# Fitting a nanobody to the PCI domain of a CSN12 homolog

How do you grip a surface where oily side chains are mixed in with amides and hydroxyls? That is the problem at this site on the PCI domain of the CSN12 homolog from Yarrowia lipolytica. Its helices and loops present leucine, isoleucine and valine alongside glutamine, asparagine and threonine, so a binder has to cover nonpolar surface without stranding polar groups away from water.

Every structure and effect below is predicted by a structural model, and none has been checked by experiment.

Target sequence: CTYSYYRGVLSLMDDDVEQAQNWLTQALNQCFYKSTDNQELILLHLIPVQFLMTNQVPSKAVWEKFPRLHTVYHQMLTALLRGDVLSFDKAVTQRRSLFVKKYLYLAVEKMRVFVFEKLFYRVFLAKDKATRITIDDYQAAAKLVGVDVSPDFLEATVSNMIYHDRLKGYISRERHTVVLRAEGA

Starting nanobody (VHH, 126 residues): EVQLQASGGGLVQAGGSLRLSCAASGRTFSIIATAWFRQAPGKEREFVTAIFRGTGSTSYTDSVKGRFTISRDNAKNTVYLEMNSLKPEDTAVYYCATTTNPFILDKLTLEDVDYWGQGTQVTVSS

Co-folded model of the target and the binder:
Amino acid sequence: CTYSYYRGVLSLMDDDVEQAQNWLTQALNQCFYKSTDNQELILLHLIPVQFLMTNQVPSKAVWEKFPRLHTVYHQMLTALLRGDVLSFDKAVTQRRSLFVKKYLYLAVEKMRVFVFEKLFYRVFLAKDKATRITIDDYQAAAKLVGVDVSPDFLEATVSNMIYHDRLKGYISRERHTVVLRAEGA
Amino acid sequence: EVQLQASGGGLVQAGGSLRLSCAASGRTFSIIATAWFRQAPGKEREFVTAIFRGTGSTSYTDSVKGRFTISRDNAKNTVYLEMNSLKPEDTAVYYCATTTNPFILDKLTLEDVDYWGQGTQVTVSS
């Protein structure tokens, strides 16, 4: 348990989310039914890791069993699922010292791209599932929720999503337009 | 990836017993819980029982409590289902299943399952 937990934390320090998931899951499985404090500590690290790997979030039962984890993560996860970048950033900033101290800040920062993914999906729905959405459309949507981002940032974010197979399509740089595949992205 | 091999089914008379086995291979370290589901003809697949790898805690659907016992052998990566006092209504195809979701604490739903084994037929004659 202890060894596997620290191997998981070391993996997070190395920015290896997949290896962190493997070690933290082993730690959870090894450690037992007697100590909720150790379970809580493992889950503190596993929650962002599990989200990054599988998009899974804790259930109501998890929040009831581990109210400190609710205090740490529920606000930011709620904002993430709504595509609410401003609220997500606020929740992370309020807990910055904890995330830095626990070697979680890089993992939590990686989650931020998924907040934009949810925002972009809401734009897709608002555009009646259009297959062509301009960078200006995304920028306008971000501005409506209080986030002032450059077109260059948005293009980089979408390009990264395409590179990692999170979005099916391509960017037309000449038209500043994201072209989505017909089956929806 | 996790592969599951279920075995031990068969024909048995009411009141009899059977033991099912579910052997896991592949990335077994990721398994959080192993469960048995069953599907009777013309019905939806339903949860029967689960055992959690870390805690060893078990969960049973009400209709099998006291008659079925789930257990595990971690050295063999195998989960067993001892079925006693079998009734004709226990007749079904039994599927073993696993979840890798660490946020599951008790029962599994169909949506919670990440890997399914092939079914094994259990038939209980009157």

Numbering runs sequentially along each chain and follows no antibody scheme. All mutations are in the nanobody. Each mutant is built on and compared with the baseline, meaning the best design up to that point.

## The CDR1 contacts and the CDR3 patch

R27N shortens an arginine in CDR1 that hydrogen bonds to the target's Asn22. The modelled interface deteriorates sharply, and the model cannot place the mutant with confidence, so there are no new contacts to read. Asparagine can also hydrogen bond, but it lacks arginine's reach and charge, and either loss could matter.

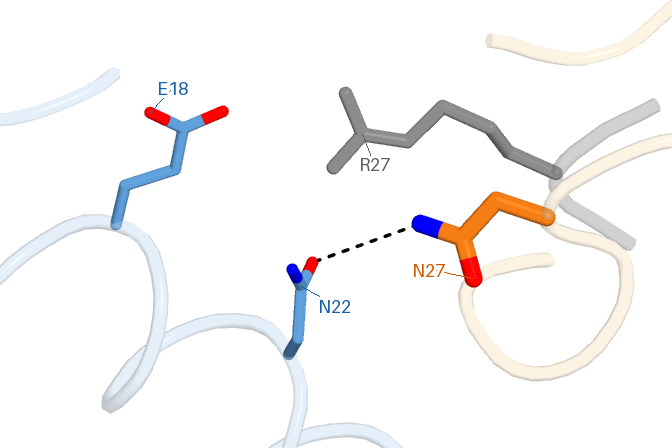
R27N near target Glu18 and Asn22, with the old side chain gray, the new one orange and target residues blue. Here and below, any dashes link polar atoms that lie close in one sampled model; the description keeps to bonds found in a majority of the models.

F103W enlarges a CDR3 phenylalanine that nestles among the target's Ile47, Gln50, Gln56, Val57, Pro58 and Val62 and makes a backbone hydrogen bond to Ser59. The result is a large deterioration of the modelled interface, with no dependable binding mode. A ring with neighbours on so many sides may have no room to grow into an indole.

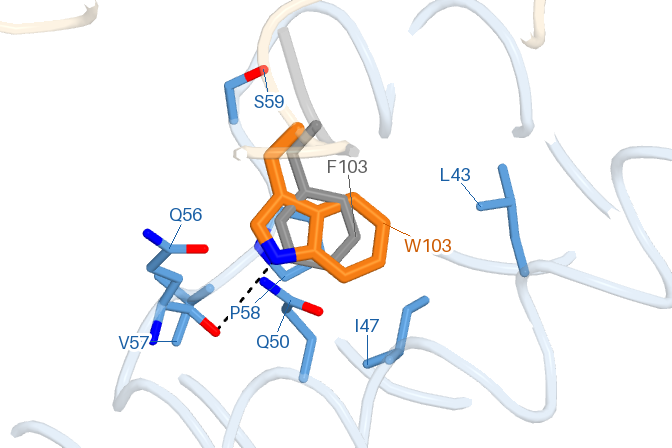
F103W with target Leu43, Ile47, Gln50, Gln56, Val57, Pro58 and Ser59.

Back in CDR1, S30G strips the side chain from a serine that only grazes the target's Thr25. The modelled interface deteriorates and the placement becomes uncertain. So faint a contact hardly explains this, although glycine may leave the loop too flexible.

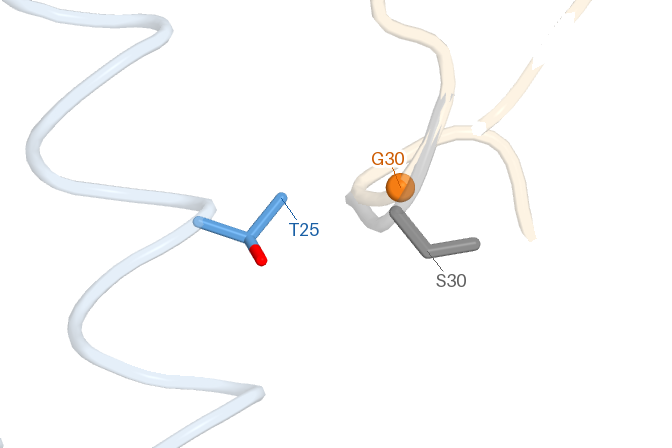
S30G beside target Thr25.

F103K puts a flexible, charged chain in place of the ring lying against the target's Ile47, Val57, Pro58 and Val62. Here the modelled interface deteriorates severely, and no reliable complex emerges. Burying an ammonium group is costly, and none of the ring's neighbours offers a compensating negative charge.

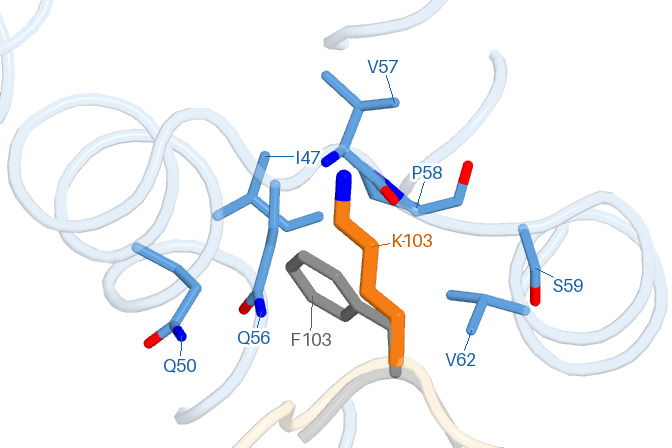
F103K laid onto the earlier design's pose, with target Ile47, Gln50, Gln56, Val57, Pro58, Ser59 and Val62.

T100W+N101Y brings two aromatics into CDR3, where Thr100 brushes the target's Gln50 and Asn101 rests against Gln56. Together they make the modelled interface deteriorate badly, leaving the docking unresolved. The added bulk might crowd the target or reshape the loop, but neither mutation can be singled out.

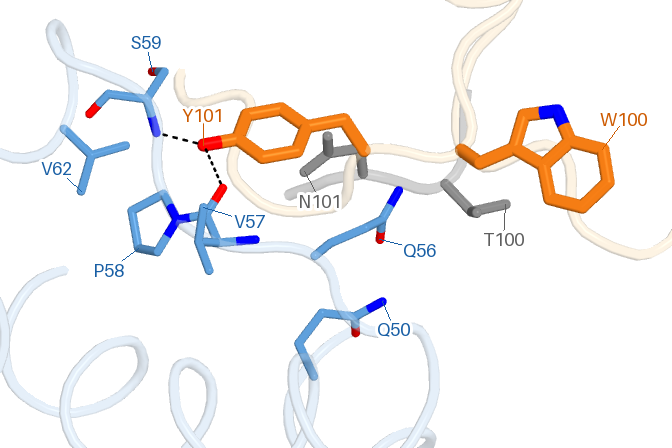
T100W+N101Y with target Gln50, Gln56, Val57, Pro58, Ser59 and Val62.

F103L keeps a hydrophobe in the patch around the target's Ile47, Pro58 and Val62 but gives up the ring. The modelled interface deteriorates, and the model is unsure where the nanobody sits. Leucine probably cannot reproduce the broad, flat surface of phenylalanine.

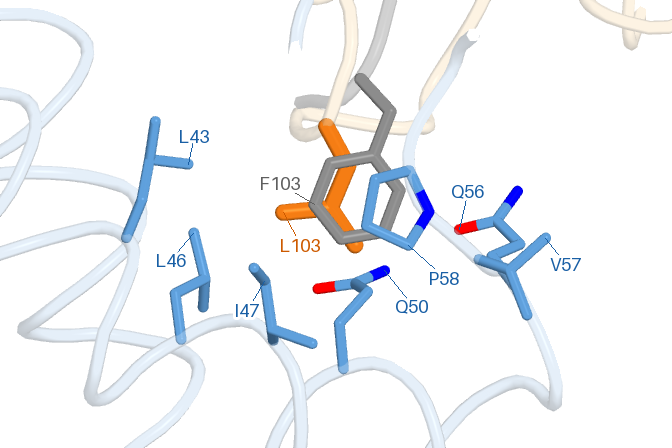
F103L with target Leu43, Leu46, Ile47, Gln50, Gln56, Val57 and Pro58.

F103V replaces the same ring, and its contacts from Ile47 to Val62 on the target, with a short, β-branched side chain. A steep deterioration of the modelled interface follows, again without a trustworthy pose. Valine would likely leave much of the space empty. Taken together, the substitutions here suggest that shape matters as well as hydrophobicity.

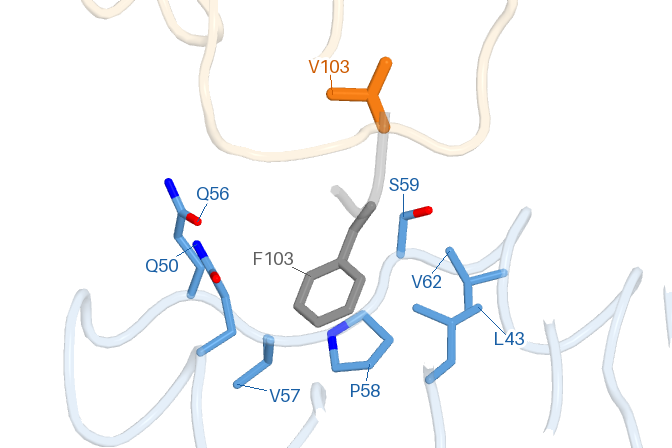
F103V laid onto the earlier design's pose, with target Leu43, Gln50, Gln56, Val57, Pro58, Ser59 and Val62.

N101D turns the amide next to the target's Gln56 into a carboxylate of nearly the same size. The modelled interface deteriorates greatly and the binding mode is left in doubt. Since bulk hardly changes, the new charge or the loss of a hydrogen bond donor is the likelier cause.

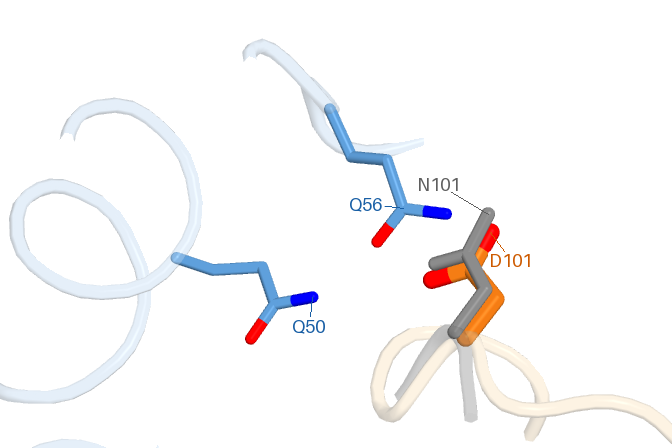
N101D near target Gln50 and Gln56.

F29Y+P102A alters both loops. Phe29 lies against the target's Asn22 and Gln26, with a backbone hydrogen bond to Asn29, while Pro102 touches Leu46 and Gln50. For this pair the modelled interface deteriorates heavily, and no convincing placement is found. Losing proline could loosen CDR3 right beside Phe103, but the tyrosine's hydroxyl could also be responsible.

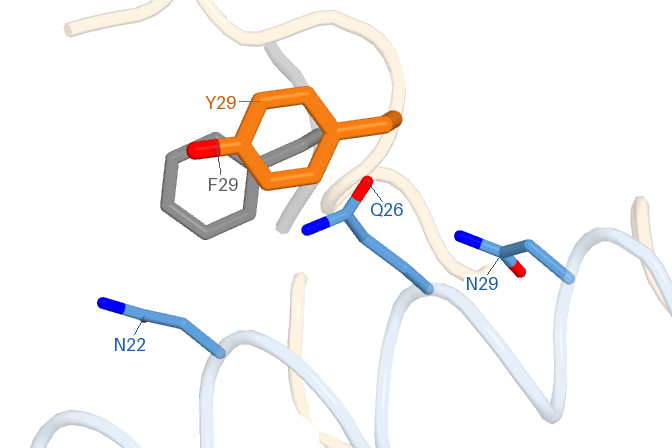
The F29Y mutation with target Asn22, Gln26 and Asn29.

L105F puts a ring where a CDR3 leucine meets the target's Ala61 and Val62. The modelled interface deteriorates, and the predicted arrangement is unreliable. This stretch of helix may accommodate a compact aliphatic group more easily than a rigid aromatic one.

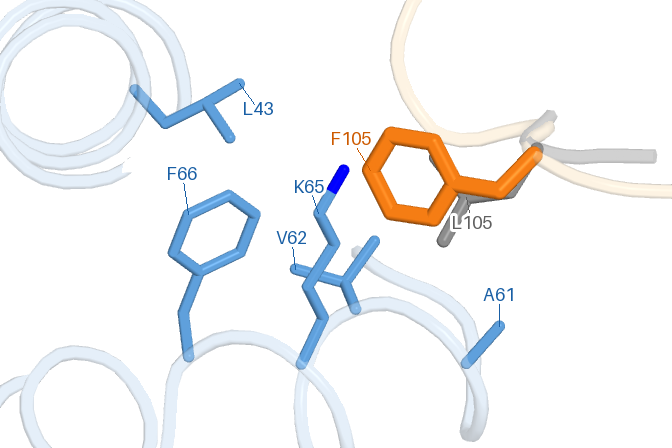
L105F with target Leu43, Ala61, Val62, Lys65 and Phe66.

## CDR1 along the Asn22 helix, and the Gln56 contact

F29S+I31A shrinks two CDR1 residues. Both make backbone hydrogen bonds to the target's Asn29, and Phe29 also covers Asn22 and Gln26. With both trimmed, the modelled interface deteriorates and the nanobody has no well-defined position. Backbone bonds could in principle survive, so lost packing or loop support seems plausible, though the two mutations cannot be separated.

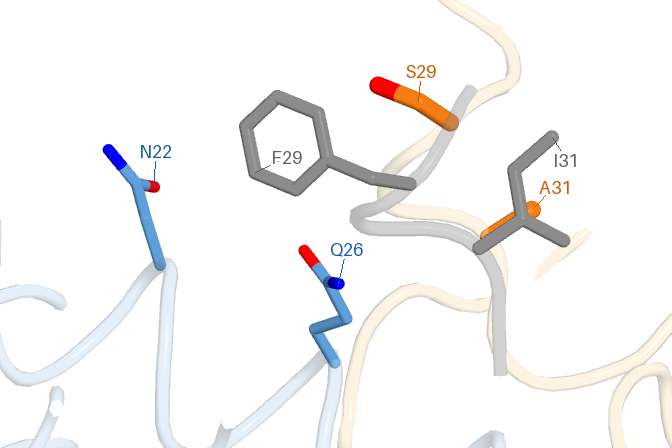
F29S+I31A near target Asn22 and Gln26.

F29W enlarges that same ring over the target's Asn22 and Gln26. The modelled interface improves, and this mutant becomes the baseline. Trp29 keeps those contacts and the backbone bond to Asn29, and also reaches Thr25. A broad indole probably covers this polar helix face better, since aromatic rings lie well against amide groups. The nanobody's Arg27 loses its hydrogen bond to Asn22, so that bond is apparently dispensable here and may not be the whole explanation for R27N.

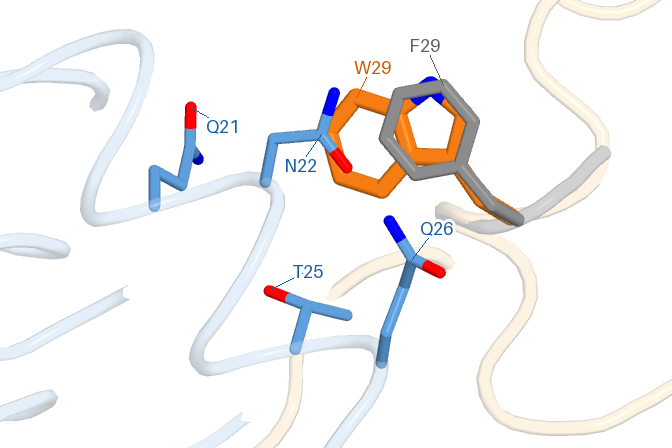
F29W with target Gln21, Asn22, Thr25 and Gln26.

N101H offers an imidazole in place of the CDR3 amide that touches the target's Gln56. The modelled interface deteriorates drastically, with no pose worth interpreting. Every replacement tried here has fared poorly, which hints that asparagine's particular size and hydrogen bonding pattern matter, perhaps for the shape of the loop.

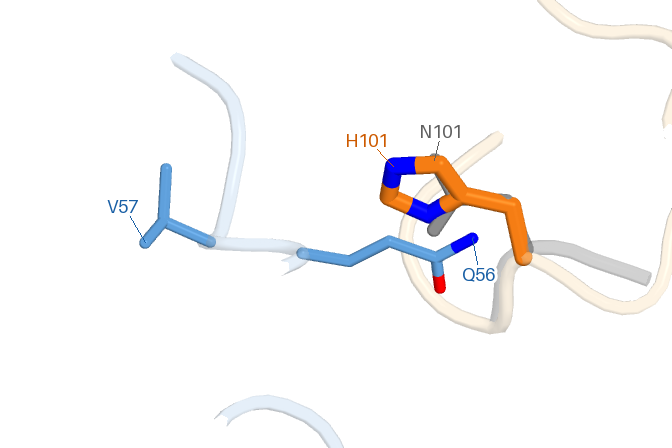
N101H beside target Gln56 and Val57.

## CDR2 and the flanking helix contacts

G54Y adds a large side chain to CDR2, at a glycine that only skims the target's Asn29. The modelled interface improves greatly, and the mutation joins F29W in the baseline. Tyr54 settles against the target's Leu28 and Gln39 and makes a backbone hydrogen bond to Gln39, while the nanobody's Thr55 loses contact with target Tyr33. The ring seems to fill unused space, with a partly polar character that suits a leucine next to a glutamine.

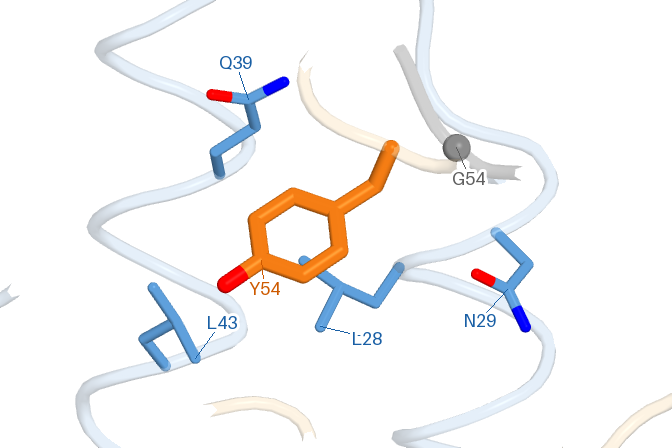
G54Y with target Leu28, Asn29, Gln39 and Leu43.

S30L places a hydrophobe at the CDR1 serine, now in light contact with the target's Thr25 and Asn29. The modelled interface is essentially unchanged, so the baseline stands. Leu30 does rest on Thr25, but the neighbouring Trp29 no longer lies against Asn22 or Thr25. The gain and the loss may simply cancel.

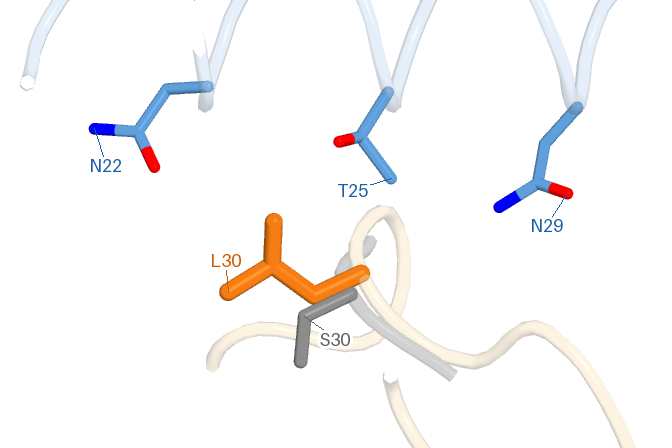
S30L with target Asn22, Thr25 and Asn29.

S30F+L105I combines a ring at that lightly engaged serine with an isomer swap at Leu105, which in this baseline touches the target's Ala61, Val62 and Lys65. This time the modelled interface improves, and both mutations are carried forward. Phe30 spreads over the target's Gln21, Asn22 and Thr25, while Trp29 gives up Thr25. Ile105 keeps the same partners as leucine. The new contacts point toward Phe30, but neither mutation is tested alone, so the credit belongs to the pair.

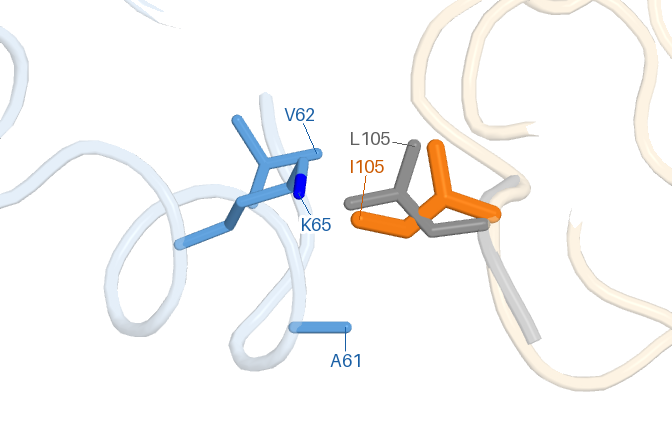
The L105I mutation with target Ala61, Val62 and Lys65.

Y54D exchanges the CDR2 ring against the target's Leu28 and Gln39 for a short acid. The modelled interface deteriorates strongly. Asp54 touches only the target's Asn29, the backbone bond to Gln39 is gone, and the nanobody's Thr55 loses a contact it has by now made with target Lys65. Like the original glycine, aspartate fails to reach Leu28, which supports the idea that this position needs bulk and nonpolar surface.

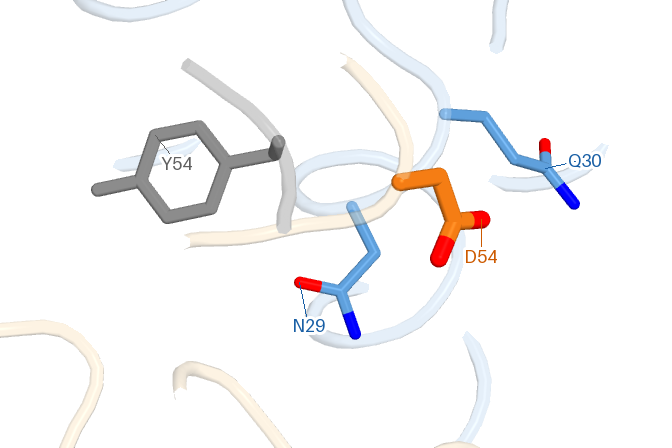
Y54D with the old binder laid onto the new pose, showing target Asn29 and Gln30.

## The CDR3 patch around Pro58

F103L is now made on the updated baseline, where the ring still contacts the target's Ile47, Gln50, Gln56, Val57, Pro58 and Val62. The modelled interface deteriorates by a wide margin, though this time there is a pose to inspect. Leu103 retains Gln50, Val57, Pro58 and backbone hydrogen bonding to Ser59, but loses Ile47, Gln56 and Val62. The nanobody's Asn101 gains a hydrogen bond to target Gln56, and its Asp106 meets target Ala61. These additions apparently cannot make up for an incompletely filled hydrophobic patch.

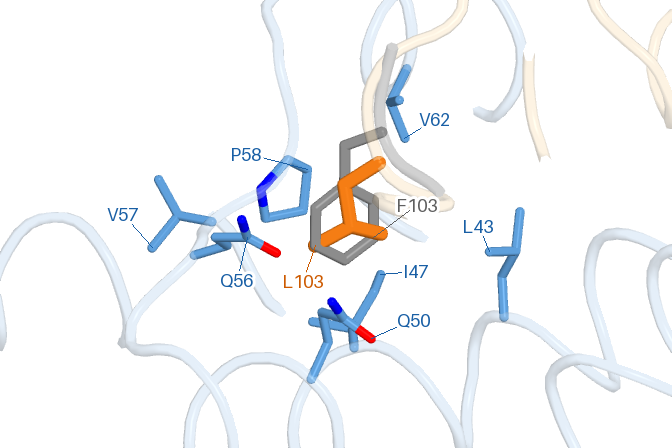
F103L with target Leu43, Ile47, Gln50, Gln56, Val57, Pro58 and Val62.

## What this target wants from a binder

The best design is F29W+S30F+G54Y+L105I. Its modelled interface is greatly improved over the start and is predicted with confidence.

Final sequence: EVQLQASGGGLVQAGGSLRLSCAASGRTWFIIATAWFRQAPGKEREFVTAIFRYTGSTSYTDSVKGRFTISRDNAKNTVYLEMNSLKPEDTAVYYCATTTNPFIIDKLTLEDVDYWGQGTQVTVSS

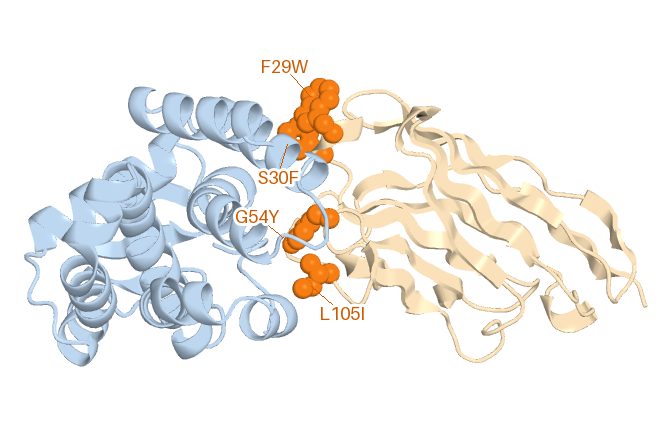
The final complex, with the target pale blue, the nanobody pale orange and side chains that differ from the start as orange spheres.

In CDR3, the predictions favor phenylalanine at position 103, filling the patch around the target's Ile47, Val57, Pro58 and Val62. They support keeping Asn101 against target Gln56 and a branched aliphatic residue at 105 against Ala61, Val62 and Lys65. Pro102, which touches target Leu46 and Gln50, is also worth retaining, although it is only changed as part of a pair.

In the other loops, the predictions favor aromatic cover for partly polar helix surfaces. Tyr54 reaches the target's Leu28 and Gln39. Trp29 lies on target Gln26 and, in the final model, hydrogen bonds to Asn22. Phe30, supported only together with Ile105, covers target Gln21, Asn22 and Thr25. The backbone bonds from positions 29 and 31 to target Asn29 are present in both the starting and final designs.

The predictions argue against larger, smaller or charged residues at 103, aspartate or histidine at 101, phenylalanine at 105, aspartate at 54, glycine at 30 and asparagine at 27. Overall, they favor preserving the close fit of CDR3 while adding rings where CDR1 and CDR2 leave the target's helices uncovered.